# Nanobody mutations against a cyclic nucleotide-binding domain

The target is a cyclic nucleotide-binding domain-containing protein from Flavobacteriaceae, possibly represented here by just one domain. The site combines part of a helix with several strands and loops.

Target sequence: MIDAEILLRYNGFIREFNKSDVIVVQGEEAKYYHQIVEGKVKMSNLNDEGKEFIQGIFSDGESFGEPPLFIGINYPTSAIALTHSSIILIAKEDFFRLLKKEKECCYELLQFLCYRLYYKSIMAPKISCNDSEKRVLTLLGFVKNRQRGKGELRIELTRQQIADMTGLRVETVIRAIKELEKKHLLRIERGKLFI

Starting nanobody (VHH), 117 residues: QVQLQESGGGLVQPGGSLRLSCAASGFVSSILYYRWYRQAPGEEREFVAFIAVNDGGTNYADSVKGRFTISRDNGKNTLYLQMNSLKPEDTAVYFCVARTIKGTTSWGQGTQVTVSS

Folding the sequences together gives this model.
Amino acid sequence: MIDAEILLRYNGFIREFNKSDVIVVQGEEAKYYHQIVEGKVKMSNLNDEGKEFIQGIFSDGESFGEPPLFIGINYPTSAIALTHSSIILIAKEDFFRLLKKEKECCYELLQFLCYRLYYKSIMAPKISCNDSEKRVLTLLGFVKNRQRGKGELRIELTRQQIADMTGLRVETVIRAIKELEKKHLLRIERGKLFI
Amino acid sequence: QVQLQESGGGLVQPGGSLRLSCAASGFVSSILYYRWYRQAPGEEREFVAFIAVNDGGTNYADSVKGRFTISRDNGKNTLYLQMNSLKPEDTAVYFCVARTIKGTTSWGQGTQVTVSS
Repeated sequence: MIDAEILLRYNGFIREFNKSDVIVVQGEEAKYYHQIVEGKVKMSNLNDEGKEFIQGIFSDGESFGEPPLFIGINYPTSAIALTHSSIILIAKEDFFRLLKKEKECCYELLQFLCYRLYYKSIMAPKISCNDSEKRVLTLLGFVKNRQRGKGELRIELTRQQIADMTGLRVETVIRAIKELEKKHLLRIERGKLFI
Repeated sequence: QVQLQESGGGLVQPGGSLRLSCAASGFVSSILYYRWYRQAPGEEREFVAFIAVNDGGTNYADSVKGRFTISRDNGKNTLYLQMNSLKPEDTAVYFCVARTIKGTTSWGQGTQVTVSS
């Protein structure tokens, strides 16, 4: 994403988070841009019924927490470390100074944000949409499309993570996966998913 | 290219203290941060401690908070892990790790720490 060297030049700093540490708390003032040096982070919020919805799972080189900075709102979701994670933080003021001076970084960020907007547009189901197979297949398609290699990809998301990312119950996800296998749109081997 | 060499491991009684050292050489100016990891026989490597080069910010695994301290010397080429109030479960091979600004990771060879009465 943005080169770590550039982030450090503009007063970026690195923090380490343990598995399950909360990096960003939903509702807090948005003060920092975050970029993962190494690790995995989920962005999630709870709905009115207390059920978790995962907005995304991000890894090395990916960013989070920047959209609220641009529009001046509090963080709408929490960020939670899924693994031990090293993260570069840069304060809002320094981040905007960086973007003003580093035009290529600004373009790369724009492309990244546009891809996330596209993902949300496709995955944001109509309230009345009941096609769970389509939701699951669409999510898995996005996971595969982010993979640059060719051939069959082993999906490393758990059934529960797929449920949390699609807004489905895990039992519904399990049934949808079975139906997709019957249609030859994915392969199951010893509980592992391939697409 | 960064090379790391750990030292200071050994046998110590429960409740005792030990200080590990890690000498860094090569392109040390490229190092972004250091970590200590440990690995007990038959187990996966476990994160222990972290220090950022740019501002000295630290982080620790919950299992060692308050007992272990990571630090760097004034010359900034030697990393330390001060281990106090040692327990039998701290027995492991301890590895020094450096991550560079270019994204490469260097591991030391490891040093054995044994906590036993």

Numbering runs sequentially along each chain, without an antibody scheme. All structures and outcomes come from computation, and none from an assay. Each trial mutates the nanobody that is best so far, the incumbent, and is compared with it.

## Trial 1: I101L

Q: Determine whether the I101L variant is predicted to retain, exceed or fall short of the incumbent's binding.

A: It retains it. In CDR3, I101 rests against A4 and E5 of the target's helix, and leucine touches the same residues. The two are equally large and nonpolar, so the position of the branch seems to matter little. The starting design stays.

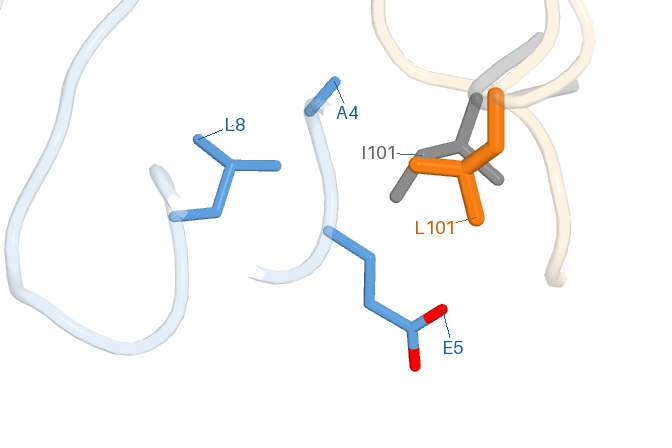
I101L beside target A4, E5 and L8, with the old side chain gray, the new one orange and target residues blue. In every panel, a dashed line is a polar contact in that particular model; a bond that most other predictions lack is treated as absent in the text.

## Trial 2: L32V and F50I

Q: Do L32V and F50I cost us anything in predicted binding?

A: Yes, a great deal. L32 in CDR1 and F50 in CDR2 both lean on target I14, and F50 also meets target E16. The variant has no reliable placement. Smaller, beta-branched side chains may leave I14 poorly covered, though either mutation could be responsible. Both are dropped.

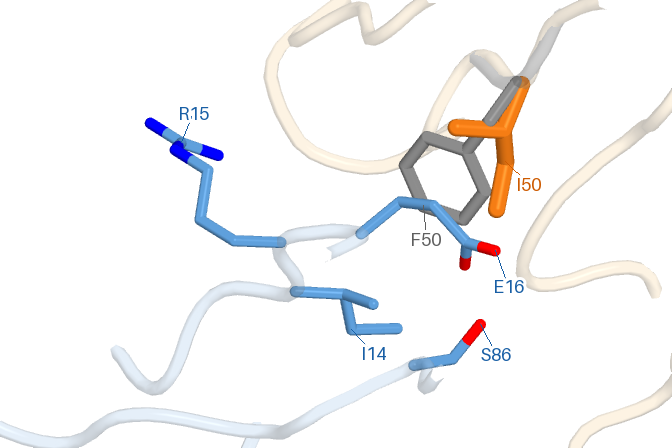
F50I laid onto the incumbent's pose, near target I14, R15 and E16.

## Trial 3: N54I

Q: Is N54I predicted to be better, worse or the same for binding?

A: Far worse. N54 in CDR2 hydrogen-bonds to the backbone of target G12, in a loop. Isoleucine's side chain cannot make that bond, which plausibly explains why no convincing complex emerges. Asparagine stays.

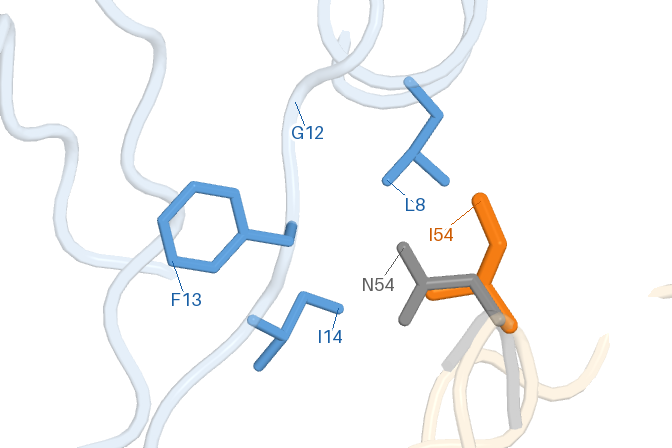
N54I near target G12, F13 and I14.

## Trial 4: F50R and N59K

Q: If F50R and N59K were made, would you expect a stronger or weaker binder?

A: Much weaker. F50 covers target I14 and E16, while N59, also in CDR2, touches E16 and hydrogen-bonds to target N18. Positive charges might seem suited to E16, yet the variant finds no dependable pose. Losing the ring is a possible cause, but the mutations are not separated. Neither is kept.

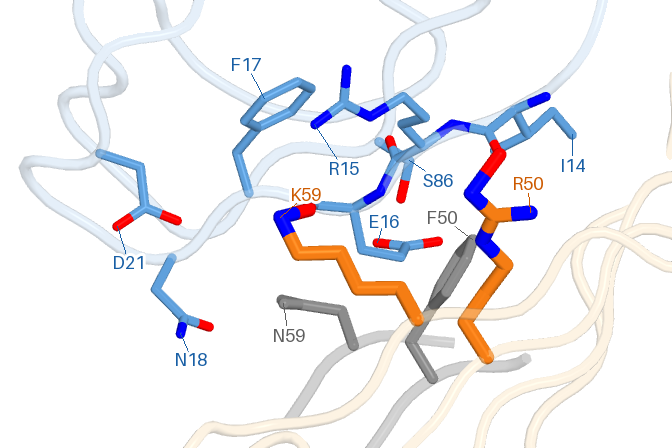
F50R and N59K near target I14, E16 and N18.

## Trial 5: I101S

Q: Does the I101S variant retain, exceed or fall short of the incumbent's predicted binding?

A: It exceeds it. Serine gives up isoleucine's contact with target A4 but stays against target E5 and hydrogen-bonds to it, as suits a hydroxyl near a carboxylate. Elsewhere, nanobody L32 reaches A4 and nanobody R99 gains a salt bridge to target D60, so the benefit may extend beyond the new bond. I101S joins the incumbent.

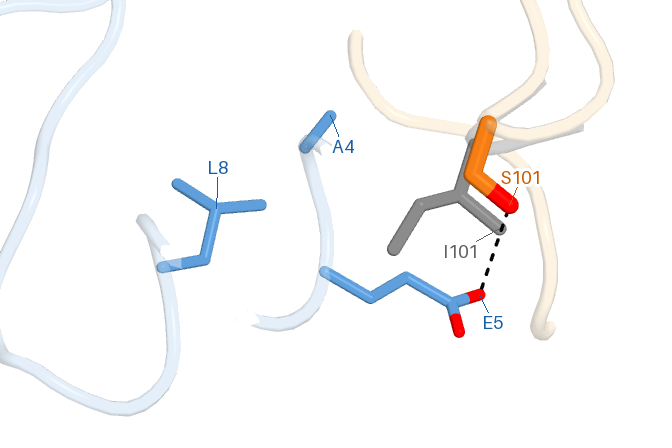
I101S beside target A4, E5 and L8.

## Trial 6: R99L

Q: Does R99L carry a cost in modelled binding?

A: Yes, a heavy one. R99 in CDR3 hydrogen-bonds to the backbone of target V37, lies along target E38 and forms salt bridges with E38 and target D60. Leucine offers neither charge nor side-chain hydrogen bonds, the likely reason the variant cannot be placed with confidence. Arginine stays.

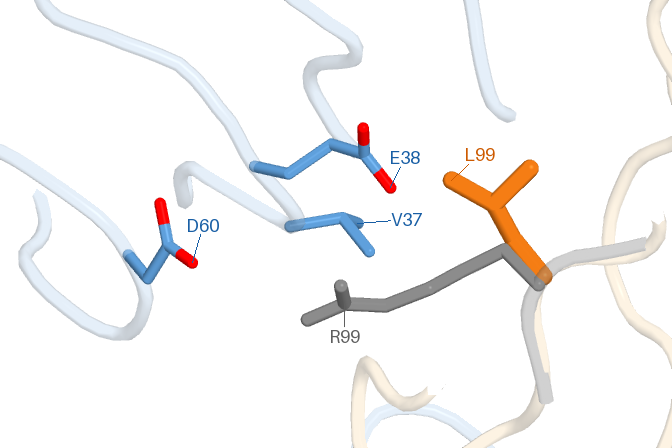
R99L laid onto the incumbent's pose, near target V37, E38 and D60.

## Trial 7: Y33F and R35Q

Q: Can you tell me whether Y33F with R35Q is predicted to bind better, worse or the same?

A: Far worse. In CDR1, Y33 nestles among target I14, V37, E38 and S86, hydrogen-bonding to the last two. R35 forms salt bridges with target E16 and E38 and a hydrogen bond with S86. Removing both hydroxyl and charge leaves no credible pose, perhaps because the glutamates lose partners. The blame cannot be divided, and both mutations are discarded.

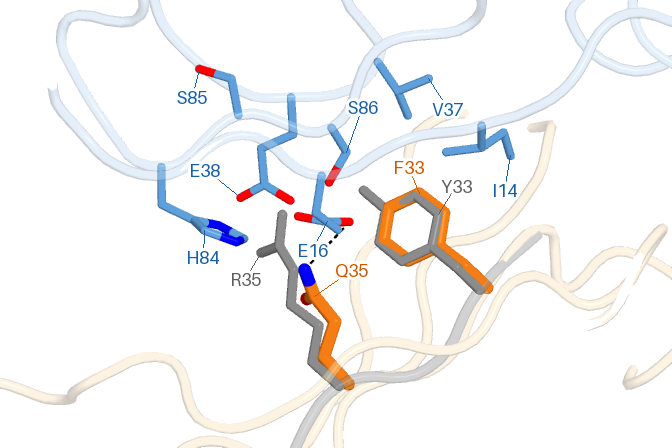
Y33F and R35Q near target E16, E38 and S86.

## Trial 8: F50R, N54Q and G57R

Q: With F50R, N54Q and G57R, would you expect a stronger or weaker binder?

A: Much weaker. In the incumbent's CDR2, F50 spans target I14, R15 and E16, N54 bonds to the target's G12 backbone, and G57 grazes R15. The variant's position is uncertain. New arginines near R15 could repel it, and the ring is gone again, but no mutation is isolated. The incumbent stands.

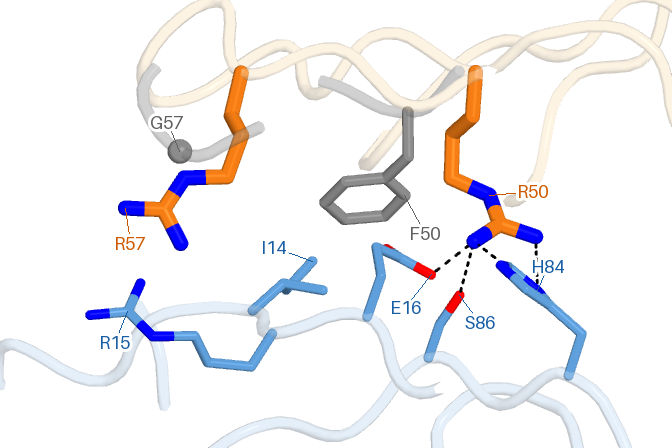
F50R and G57R near target I14, R15 and E16.

## Trial 9: V28T, N54Q and G57A

Q: Determine whether V28T, N54Q and G57A together retain, exceed or fall short of the incumbent's predicted binding.

A: They exceed it. Q54 preserves the hydrogen bond to the target's G12 backbone, consistent with a need for a polar group that isoleucine lacks. A57 sets a methyl group against target R15, which glycine only brushes. Position 28 in CDR1 makes no lasting target contact as either residue.

Nanobody S30 also gains a hydrogen bond to target E5, while R99 settles against target V37 and loses its bridge to target D60. No single mutation can take the credit, and all three carry forward.

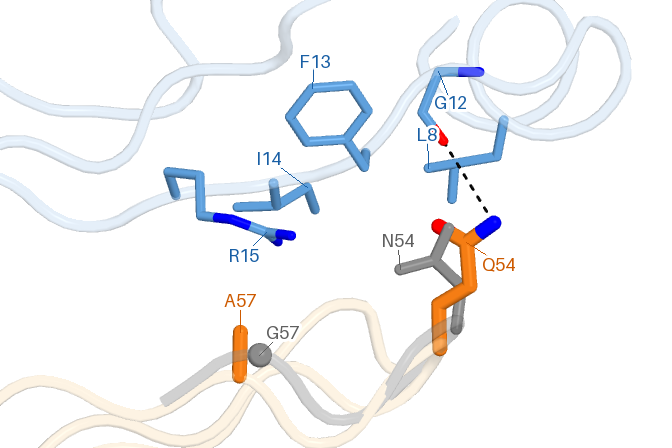
N54Q and G57A near target G12, I14 and R15.

## Trial 10: F50N and D55E

Q: Do F50N and D55E cost any predicted binding?

A: Yes, much is lost. F50N puts a small polar amide where the ring meets target I14 and E16. D55E, also in CDR2, keeps the charge that pairs with target R15 but lengthens the side chain. No trustworthy pose results; lost packing or a displaced salt bridge could each explain it. Both are dropped.

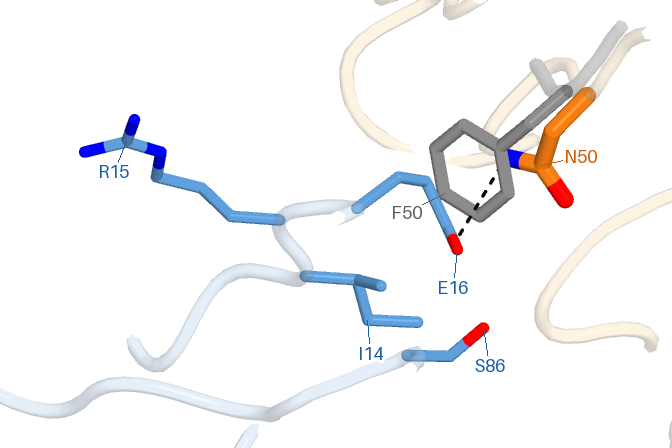
F50N near target I14, R15 and E16.

## Trial 11: N59A

Q: Is N59A better, worse or the same for computed binding?

A: About the same. Alanine still touches target E16 but loses the hydrogen bond to target N18, while nanobody Q54 picks up contact with target L8. The bond appears dispensable, or its loss is offset. The incumbent keeps N59.

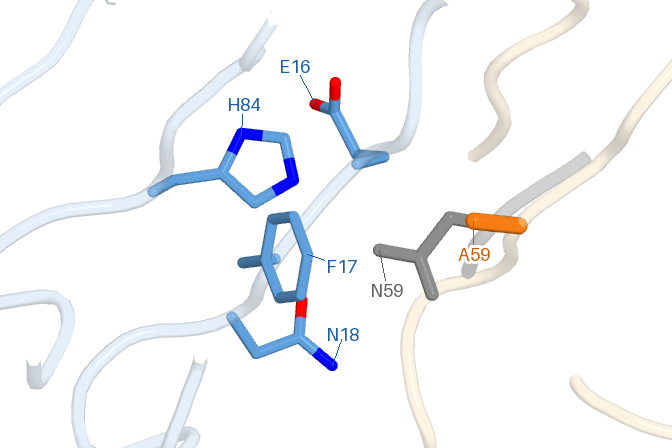
N59A beside target E16, F17 and N18.

## Trial 12: F50Y

Q: If F50Y were made, would the predicted binder be stronger or weaker?

A: Much weaker. Tyrosine keeps the contact with target E16 and hydrogen-bonds to the backbone of target I14, but loses phenylalanine's close packing against I14. With nothing else mutated, the added hydroxyl accounts for the drop, perhaps by pushing the ring out of a snug fit. A new hydrogen bond need not be a net gain. F50 stays.

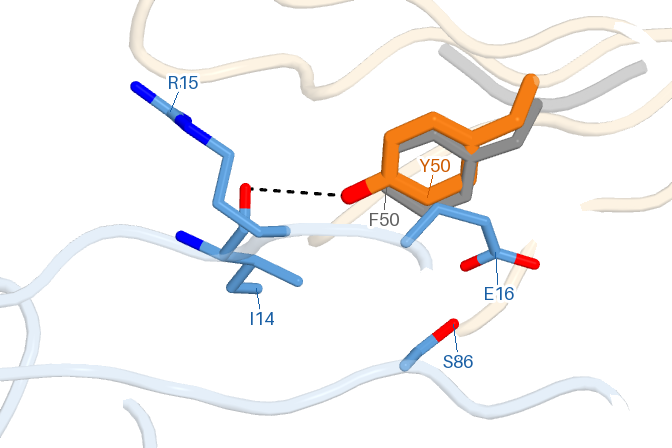
F50Y beside target I14, R15 and E16.

## Trial 13: F50L and D55N

Q: Does F50L with D55N retain, exceed or fall short of the incumbent's modelled binding?

A: It falls far short. Leucine is nonpolar but lacks the flat face that F50 presents to target I14 and E16. Asparagine lacks the charge that D55 uses to pair with target R15. Either loss might explain why the complex has no well-defined arrangement. Neither mutation is kept.

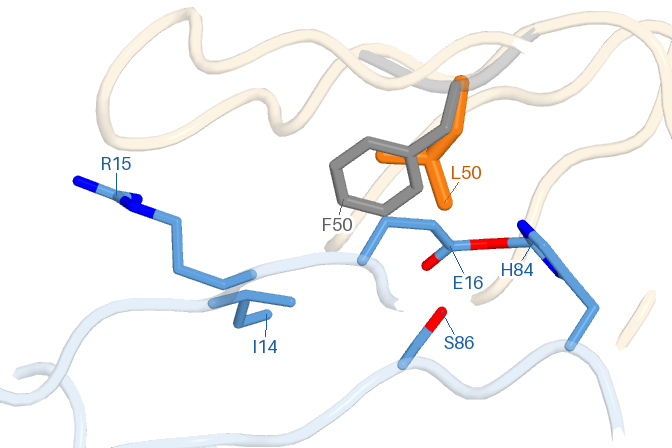
F50L laid onto the incumbent's pose, near target I14, R15 and E16.

## Trial 14: Y33R and S101I

Q: Do Y33R and S101I cost us anything in predicted binding?

A: No, they gain binding. R33 trades tyrosine's packing and hydrogen bonds for salt bridges to target E16 and E38, joining nanobody R35 at this acidic patch. I101 gives up serine's hydrogen bond and rests against target E5 and L8. Nanobody L32 shifts from target A4 to L8, S30 loses its bond to E5, and R35 loses its bond to target S86.

Since serine beats isoleucine in trial 5, it is tempting to credit the arginine. However, the surroundings have changed, and neither mutation is tested alone here. Both enter the incumbent.

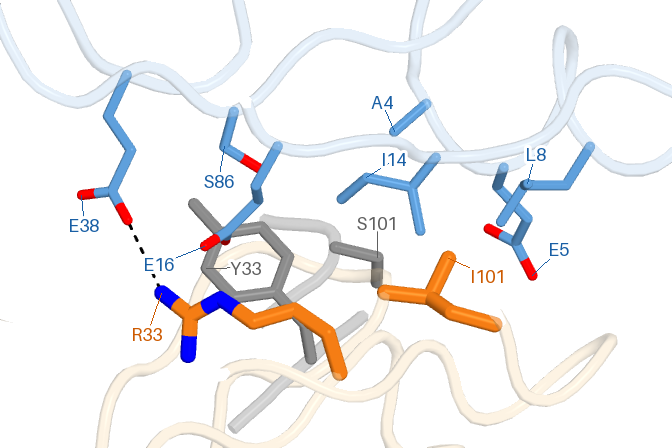
Y33R and S101I with target E5, L8, E16 and E38.

## Trial 15: L32S, R33L and N59L

Q: Are L32S, R33L and N59L together predicted to be better, worse or the same for binding?

A: About the same. Where L32 covers target L8 and I14, serine only skims I14. L33 abandons the salt bridges but takes up contact with I14. L59 loses the hydrogen bond to target N18 and lies along target E16, F17 and N18. Nanobody R35 gains contact with target H84, and R99 loses its packing against target V37.

New nonpolar contacts may balance the losses, so a charge at position 33 is not essential in this combination. The incumbent is unchanged.

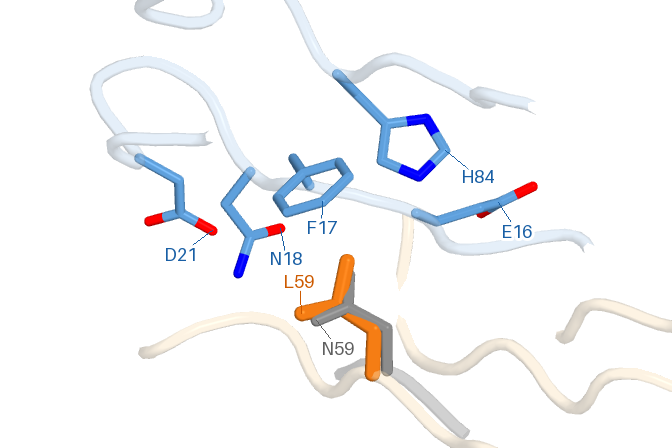
N59L beside target E16, F17 and N18.

## Trial 16: L32I and F50M

Q: Would you expect L32I with F50M to give a stronger or weaker binder?

A: Much weaker. L32 contacts target L8 and I14, and F50 spans target I14, R15 and E16. Both replacements remain hydrophobic, yet no secure pose is found. Position 32 accepts serine in trial 15, so suspicion falls on swapping the rigid ring for flexible methionine, though isoleucine's branching could also interfere. Both are dropped.

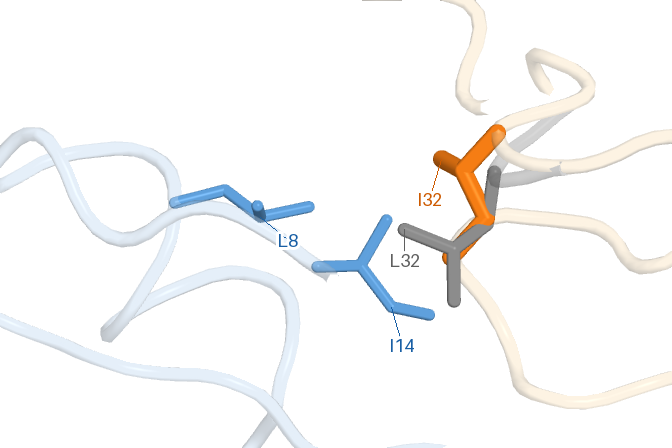
L32I laid onto the incumbent's pose, near target L8 and I14.

## Trial 17: R35T

Q: Determine whether R35T retains, exceeds or falls short of the incumbent's predicted binding.

A: It falls far short. R35 forms salt bridges with target E16 and E38, and threonine is short and uncharged. The variant cannot be reliably positioned even with R33 present, suggesting that the neighboring arginine is no substitute. R35 stays.

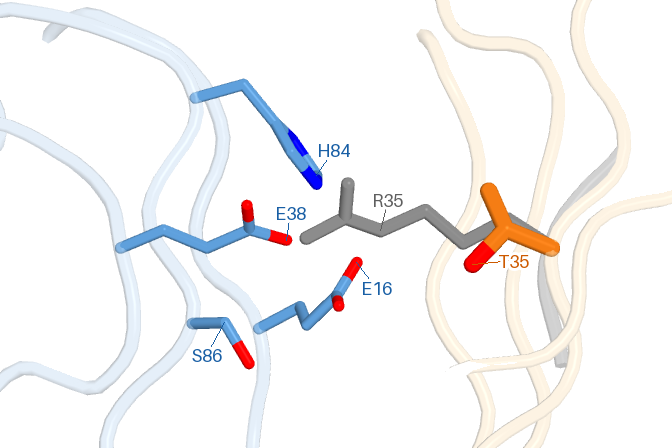
R35T laid onto the incumbent's pose, near target E16, E38 and S86.

## The overall best design

The best design comes from trial 14 and differs from the start by V28T, Y33R, N54Q and G57A, with position 101 back to isoleucine. Its interface is modelled with confidence, and its predicted binding is far better than the starting design's.

Final sequence: QVQLQESGGGLVQPGGSLRLSCAASGFTSSILRYRWYRQAPGEEREFVAFIAVQDGATNYADSVKGRFTISRDNGKNTLYLQMNSLKPEDTAVYFCVARTIKGTTSWGQGTQVTVSS

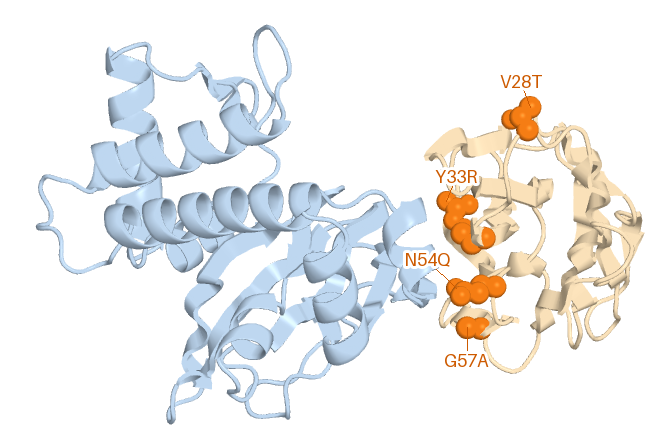
The final complex, with the target pale blue, the nanobody pale orange and side chains that differ from the start as orange spheres.

## What this target wants from a binder

The predictions favor positive charge facing target E16 and E38. Nanobody R35 and R99 have the clearest support, since replacing either alone is very costly. Arginine also suits position 33, although leucine is tolerated alongside other mutations.

Over target I14, R15 and E16, they favor phenylalanine at position 50. Every variant replacing it fares far worse, though only tyrosine is tested alone. Beside R15, the best design has aspartate at 55 and a small alanine at 57, neither tested separately. Position 54 appears to prefer an amide, although its bond to target G12 is not a clear feature of the final model.

The framework adds F47 against target H84 and a backbone hydrogen bond from Y60 to target N18, both untested. Positions 59 and 101 accept polar or nonpolar side chains, and position 32 has some latitude when its neighbors change too.

Above all, the predictions favor avoiding short, uncharged residues at 35 and 99, isoleucine at 54, and any change to the ring at 50, even an added hydroxyl.